# A nanobody against a bacterial nuclear transport factor 2 family protein

Target, a bacterial nuclear transport factor 2 family protein: MPSHEEAIALFARRRDAWLGEDVDAYLALWAEDMTFQSPVHESPLRGRAAFGELVRRSFAFSRPVAFEFTHIAVHGATVLAEWKIAIERRDGGRRIEWWGMSVAEIHDGLIHTWREYWNPAVFTL

Starting nanobody, numbered sequentially along the chain rather than by an antibody scheme: QVQLQESGGGLVQAGGSLRLSCAASGSKVSFDQAGWYRQAPGKQREFVAISFLGLTRYAGSVKGRFTISRDNAKNTVYLQMNSLEPEDTAVYYCNVWVNGKDYWGQGTQVTVSA

Computed backbone of the complex, before any changes:
């Protein structure tokens, strides 16, 4: 079970890896059999290999600009986080900013599940 | 398993328009990425348009003329092609990426006459 300090450190490493577009360092924070779910997924994306493809593809469209975990609360292995994030589109430089909430399960210093909640209307359809 | 079926191809005069459709069947899934590629005779398959989680990219040769869109309720991806040129003549392939896997359609022929 993570301490609050351990959760902060894990998410700081996640932020740094994402901002640096370091896919290997980013994926090292996740369990091999992890799941990832967001408002744009009807069912969880499963497995670190598939998640790594999602991350790599996202960098083809957007440059990471900012990532901040503004609030972190820990209850056993469950971690609740509020965060702010920003990207720039690579084909036009348009900045998109949004924020959200997530529920994570963290075991042995690795993220096993991540569910995030945010308003998908921030992207043009 | 996801199966893709393109439709909407055909013969059109230069300056005309076509709308390609790509319908997904087999299971009800949200696509993380959807795209259109094309292959002219004797050429390698080339990128045309991609939609990734609401963000879009277009090949330079089609930007401003082609628009990718999707209808999540119908699990269908579209390519609206305007101001068509003879150089757009190719077989157009739909691609979707879901949960770590790429799926491809069989292609639909688009022919643009001068």

All structures and binding outcomes described here are computed predictions, not experimental measurements.

## CDR3 and the tip of CDR2

The first mutant carries D102S in CDR3, where the aspartate forms a salt bridge with target R57. Compared with the template (the best design so far, here the starting nanobody), it shows a predicted loss of affinity. It cannot be placed on the target with confidence, so its contacts are unknown. Serine is uncharged, and the loss of the ion pair is the likely cause. The template keeps D102.

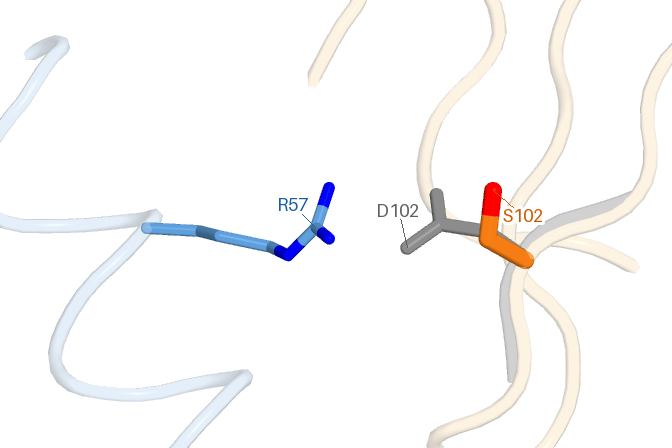
D102S is overlaid on the template's pose near target R57, with the old side chain in gray, the new one in orange and target residues in blue. In every panel, a dashed line is a polar contact in that particular model; the text counts only contacts that most of the models share.

The next mutant combines L53Q and L55R in CDR2. Binder L53 rests against target V40, and binder L55 against target F61, R89 and F123. Together, the mutations are predicted to make the binder inferior to the template, and neither is kept. No reliable pose emerges. Polar side chains probably suit this largely hydrophobic surface poorly, and the arginine could be repelled by target R89, but the two effects cannot be separated.

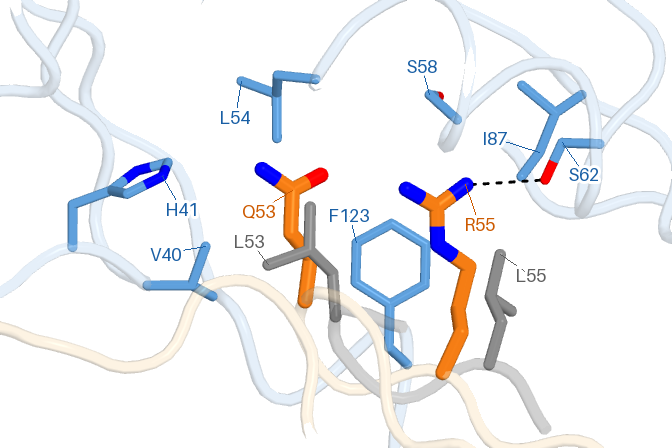
L53Q and L55R are shown with target V40, H41, L54, S58, S62, I87 and F123.

## CDR1 and the target loop around H41

S30Y and D32E are made together in CDR1. Binder S30 only grazes target V40 and E42, while binder D32 hydrogen-bonds to target H41 and lies against H41 and L54. If both are introduced, binding is expected to improve, and this mutant becomes the template. Y30 now rests on target V40, E32 retains the aspartate's contacts, and binder K28 comes against target E42. The aromatic ring plausibly buries hydrophobic surface that serine leaves open, although the longer acid could also contribute.

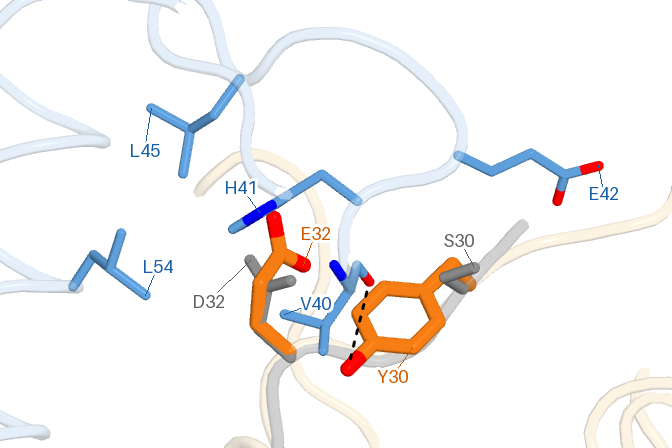
S30Y and D32E are shown with target V40, H41, E42, L45 and L54.

V29I enlarges a CDR1 residue that has only marginal contact with target E42. Modelled in complex with the target, the variant seems no different as a binder, and V29 stays. Isoleucine remains just as peripheral, so the added carbon apparently finds nothing to bury. Binder K28 loses its contact with target E42, which suggests that this contact matters little.

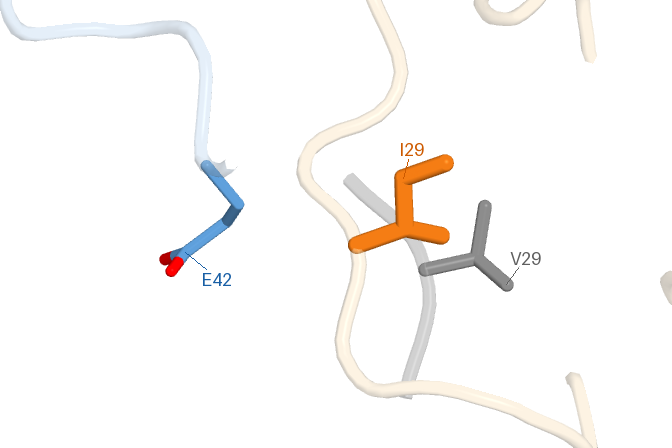
V29I is shown beside target E42.

## CDR2 and the surface around target F123 and F61

L53I and G54P alter neighbouring CDR2 positions. In the current template, binder L53 brushes target V40 and F123, and binder G54 brushes F123. The double mutant shows lower predicted affinity than the template and is set aside. I53 settles against target V40 and P54 against target F123, while binder Y30 gains contact with target E42 and binder T56 makes a backbone hydrogen bond to target R89. However, binder E32 loses its hydrogen bond to target H41, and binder K28 leaves target E42. Proline and a β-branched residue both restrict the backbone, so either might shift the binder's fit enough to outweigh the new contacts.

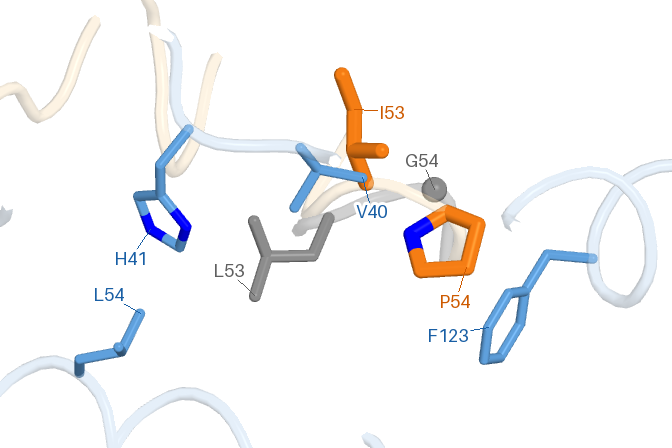
L53I and G54P are shown with target V40, H41, L54 and F123.

G54L places a leucine at the same glycine, which lies at the edge of target F123. The mutation is predicted to make the binder superior to the template and is carried forward. The new side chain nestles among target V40, W118, P120 and F123, and probably fills a hydrophobic pocket that glycine leaves empty. Contacts between binder K28 and target E42, and between binder L55 and target R89, are lost. The backbone hydrogen bond from binder T56 to target R89 appears again, but since it also forms in the proline-containing mutant, the filled pocket is the better explanation.

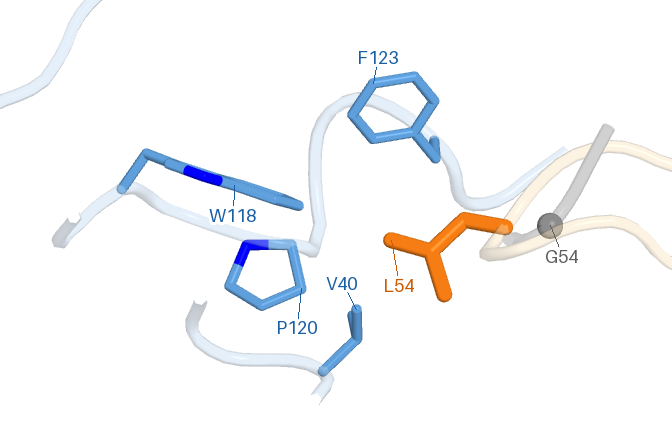
G54L is shown with target V40, W118, P120 and F123.

I50M changes a CDR2 residue that lies against the ring of target F61. With methionine in this position, binding is expected to weaken, so I50 is retained. M50 still meets F61, and the contacts alone do not explain the difference. The more flexible methionine may pay a higher price for being held in place.

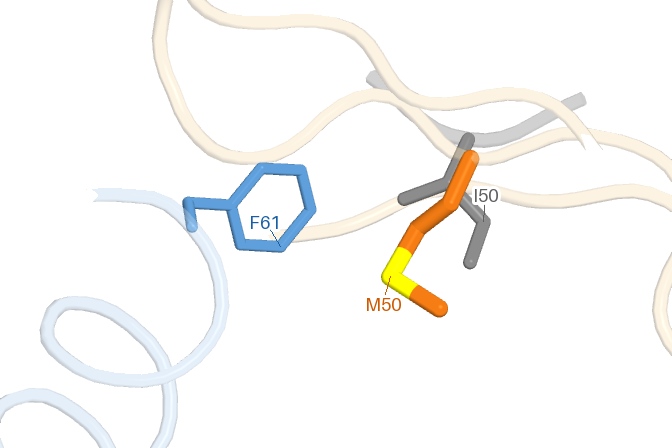
I50M is shown beside target F61.

## Residues facing target R57 and nearby surfaces

L54I in CDR2 is paired with D102L in CDR3. Binder L54 occupies the pocket of target V40, W118, P120 and F123, and binder D102 pairs with target R57. The modelled variant appears to be a much weaker binder, and both mutations are discarded. Its position on the target is uncertain. Loss of the salt bridge is a likely contributor, in line with D102S. Isoleucine branches closer to the backbone and may also fit the pocket less well, but this mutant cannot establish that.

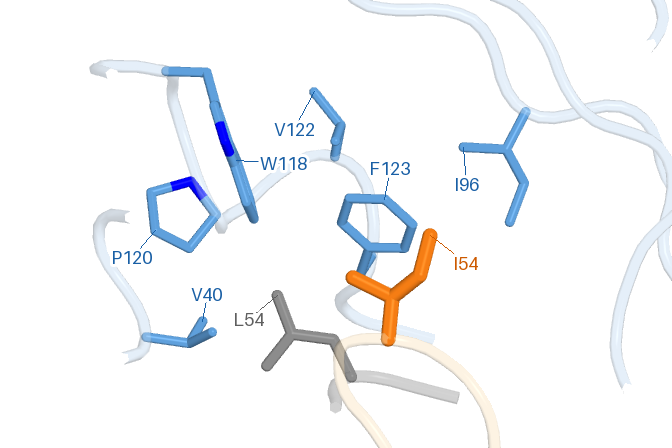
L54I, from the L54I/D102L mutant, is overlaid on the template's pose among target V40, I96, W118, P120, V122 and F123.

K28R and Q33D both lie in CDR1. Binder K28 makes only slight contact with target E42, whereas binder Q33 hydrogen-bonds to target R57. Relative to the template, the mutant shows a large predicted loss of affinity and is not pursued. No trustworthy pose is obtained. Q33D is the more likely cause, since K28R is conservative and peripheral, although neither is tested alone. An acid near arginine looks attractive, but aspartate is shorter than glutamine and may bury its charge without reaching a partner.

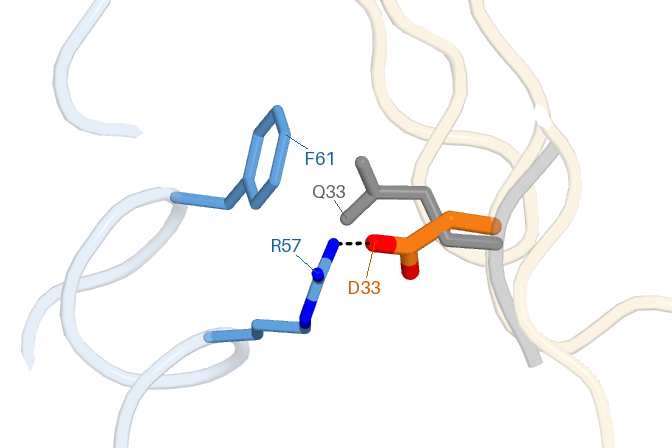
Q33D, from the K28R/Q33D mutant, is shown with target R57 and F61.

R57Y changes the binder's own R57, in CDR2, which hydrogen-bonds to the backbone of target A60 and lies on target F61. The tyrosine is predicted to make the binder better than the template, and it is adopted. Y57 gives up the hydrogen bond, stays on target F61 and extends to target R89 and D91. Binder L55 moves from target F61 to I96. The ring probably offers a broader packing surface, and removing a positive charge near target R89 may also help.

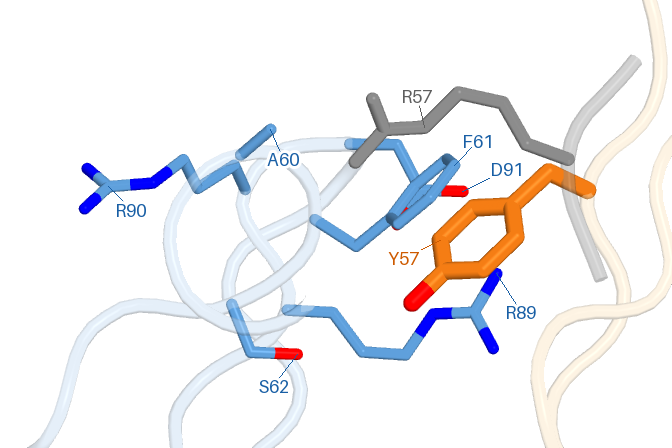
Binder R57Y is shown with target A60, F61, S62, R89, R90 and D91.

W97D replaces a CDR3 tryptophan that lies across E53, L54 and R57 on a target helix. If it is introduced, binding is expected to weaken sharply, so W97 remains. D97 forms a salt bridge with target R57 but no longer covers target E53 or L54, and binder E32 loses its hydrogen bond to target H41. The added ion pair apparently cannot replace the surface buried by the indole ring. The acid may also be disfavored near target E53.

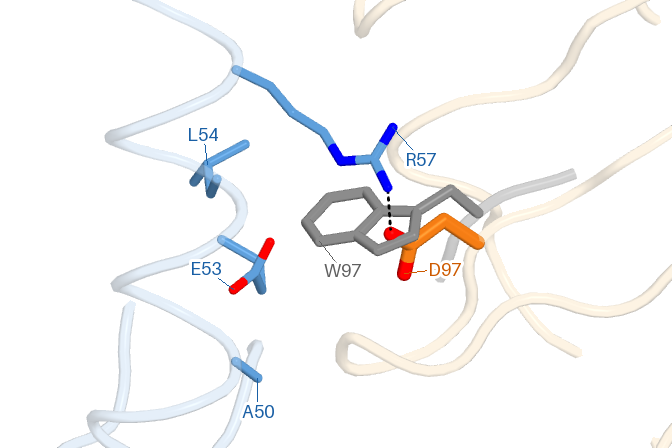
W97D is shown with target A50, E53, L54 and R57.

## The region around target H41 and L54

E32Y alters the CDR1 glutamate that hydrogen-bonds to target H41 and contacts target H41 and L54. In the modelled complex, the variant appears to be a stronger binder, and it becomes the template. Y32 lacks the hydrogen bond but lies against target H41 and L54 and additionally reaches L45. An aromatic ring between the histidine and the leucines seems to be worth more than the polar interaction it replaces.

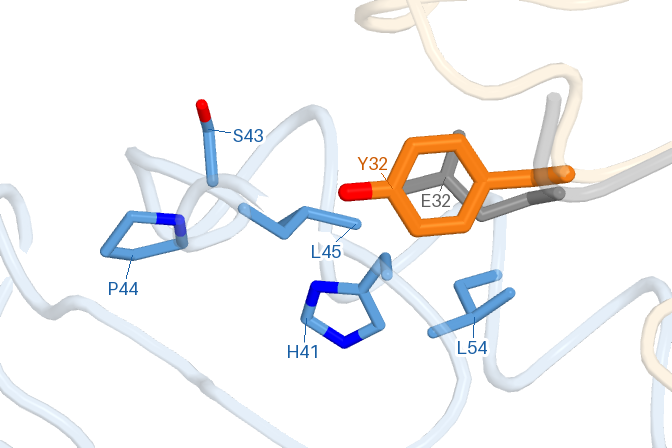
E32Y is shown with target H41, S43, P44, L45 and L54.

Y32R exchanges that ring, with its contacts to target H41, L45 and L54, for a long cationic side chain. The mutant shows a large drop in predicted affinity against the template, which keeps Y32. The complex cannot be modelled reliably. Length alone is apparently insufficient here, and a positive charge is probably poorly accommodated beside the leucines.

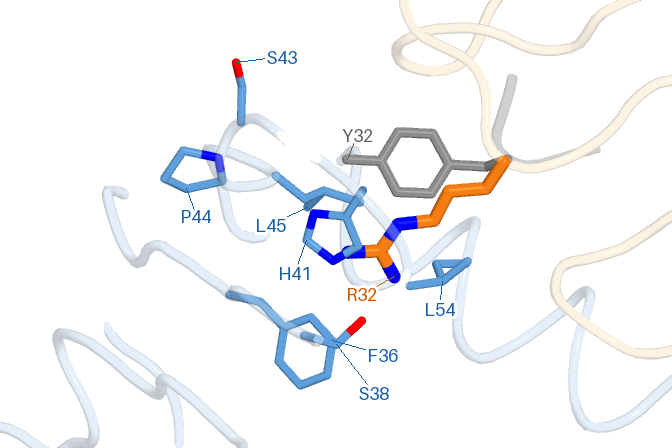
Y32R is overlaid on the template's pose near target F36, S38, H41, S43, P44, L45 and L54.

F52M changes a CDR2 phenylalanine that spans L54, R57, S58 and F61 along the target helix. Methionine is predicted to leave the binder far inferior to the template and is rejected. M52 keeps the other contacts but loses target L54. Binder L53 also comes away from target L54, and binder Q33 from target F61. The rigid ring probably both covers the helix and supports the packing of its neighbours, which a slender hydrophobic chain cannot do.

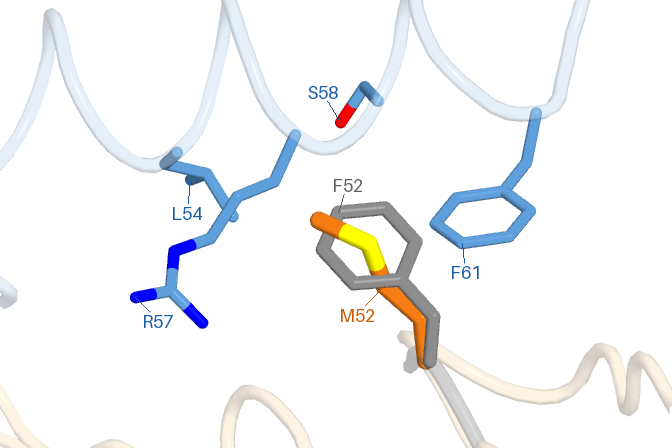
F52M is shown with target L54, R57, S58 and F61.

Y32N puts a small, neutral amide in place of the tyrosine lying against target H41, L45 and L54. With this mutation, binding is expected to weaken, and the template is unchanged. N32 hydrogen-bonds to target H41 but loses the ring's packing, and binder Y30 also loses contact with H41. As with glutamate, a hydrogen bond to the histidine seems a poorer option than aromatic burial.

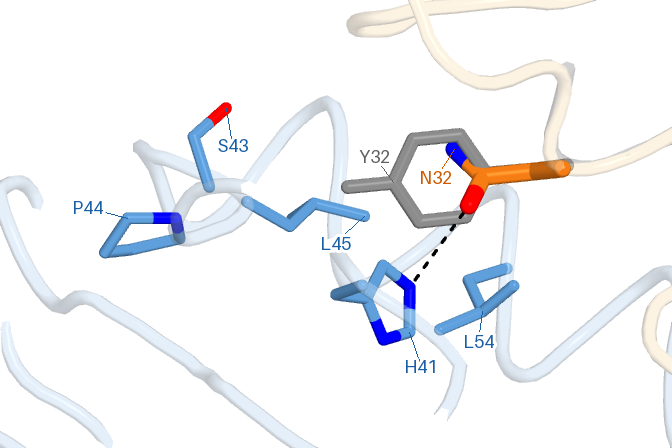
Y32N is shown with target H41, S43, P44, L45 and L54.

## CDR2 at target F61

I50M is tested again, now in a template containing Y32 and Y57, where binder I50 still rests on target F61. The modelled variant appears to be a much weaker binder, and isoleucine is kept. Methionine again retains the F61 contact, so the contacts account for neither the loss nor its greater size. The result in both backgrounds suggests that side-chain shape matters here as well as hydrophobicity.

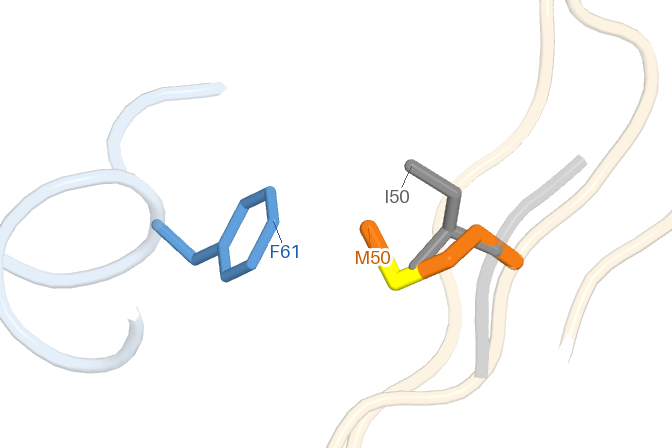
I50M is shown beside target F61 in the template containing Y32 and Y57.

## The resulting interface

The best design overall carries S30Y, D32Y, G54L and R57Y. It is predicted to bind far better than the starting nanobody, and its interface is modelled with confidence.

Final sequence: QVQLQESGGGLVQAGGSLRLSCAASGSKVYFYQAGWYRQAPGKQREFVAISFLLLTYYAGSVKGRFTISRDNAKNTVYLQMNSLEPEDTAVYYCNVWVNGKDYWGQGTQVTVSA

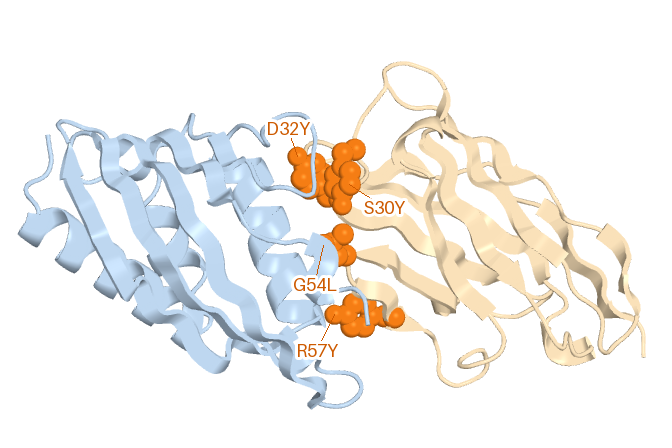
The final complex is shown with the target in pale blue, the binder in pale orange and the side chains that differ from the start as orange spheres.

The predictions favor broad aromatic and hydrophobic coverage of this target. Along the target helix from E53 to F61, they favor large rings at binder positions 52 and 97, isoleucine at 50 and tyrosine at 57, which also reaches target R89 and D91. The pocket of target V40, W118, P120 and F123 is best served, among the residues tried, by leucine at binder position 54. The flanking binder L53 and L55 appear best left hydrophobic, although they are changed only in combination. Near target H41, the predictions favor tyrosine at binder position 32, and the tyrosine at 30 is compatible with this surface without having been tested alone.

The polar contacts to preserve centre on target R57: the salt bridge from binder D102 and, less certainly, the hydrogen bond from binder Q33. The predictions disfavor methionine at binder positions 50 and 52, arginine or a small amide at 32, and aspartate at 97. In these models, a new hydrogen bond or salt bridge does not compensate for the loss of a well-packed aromatic ring.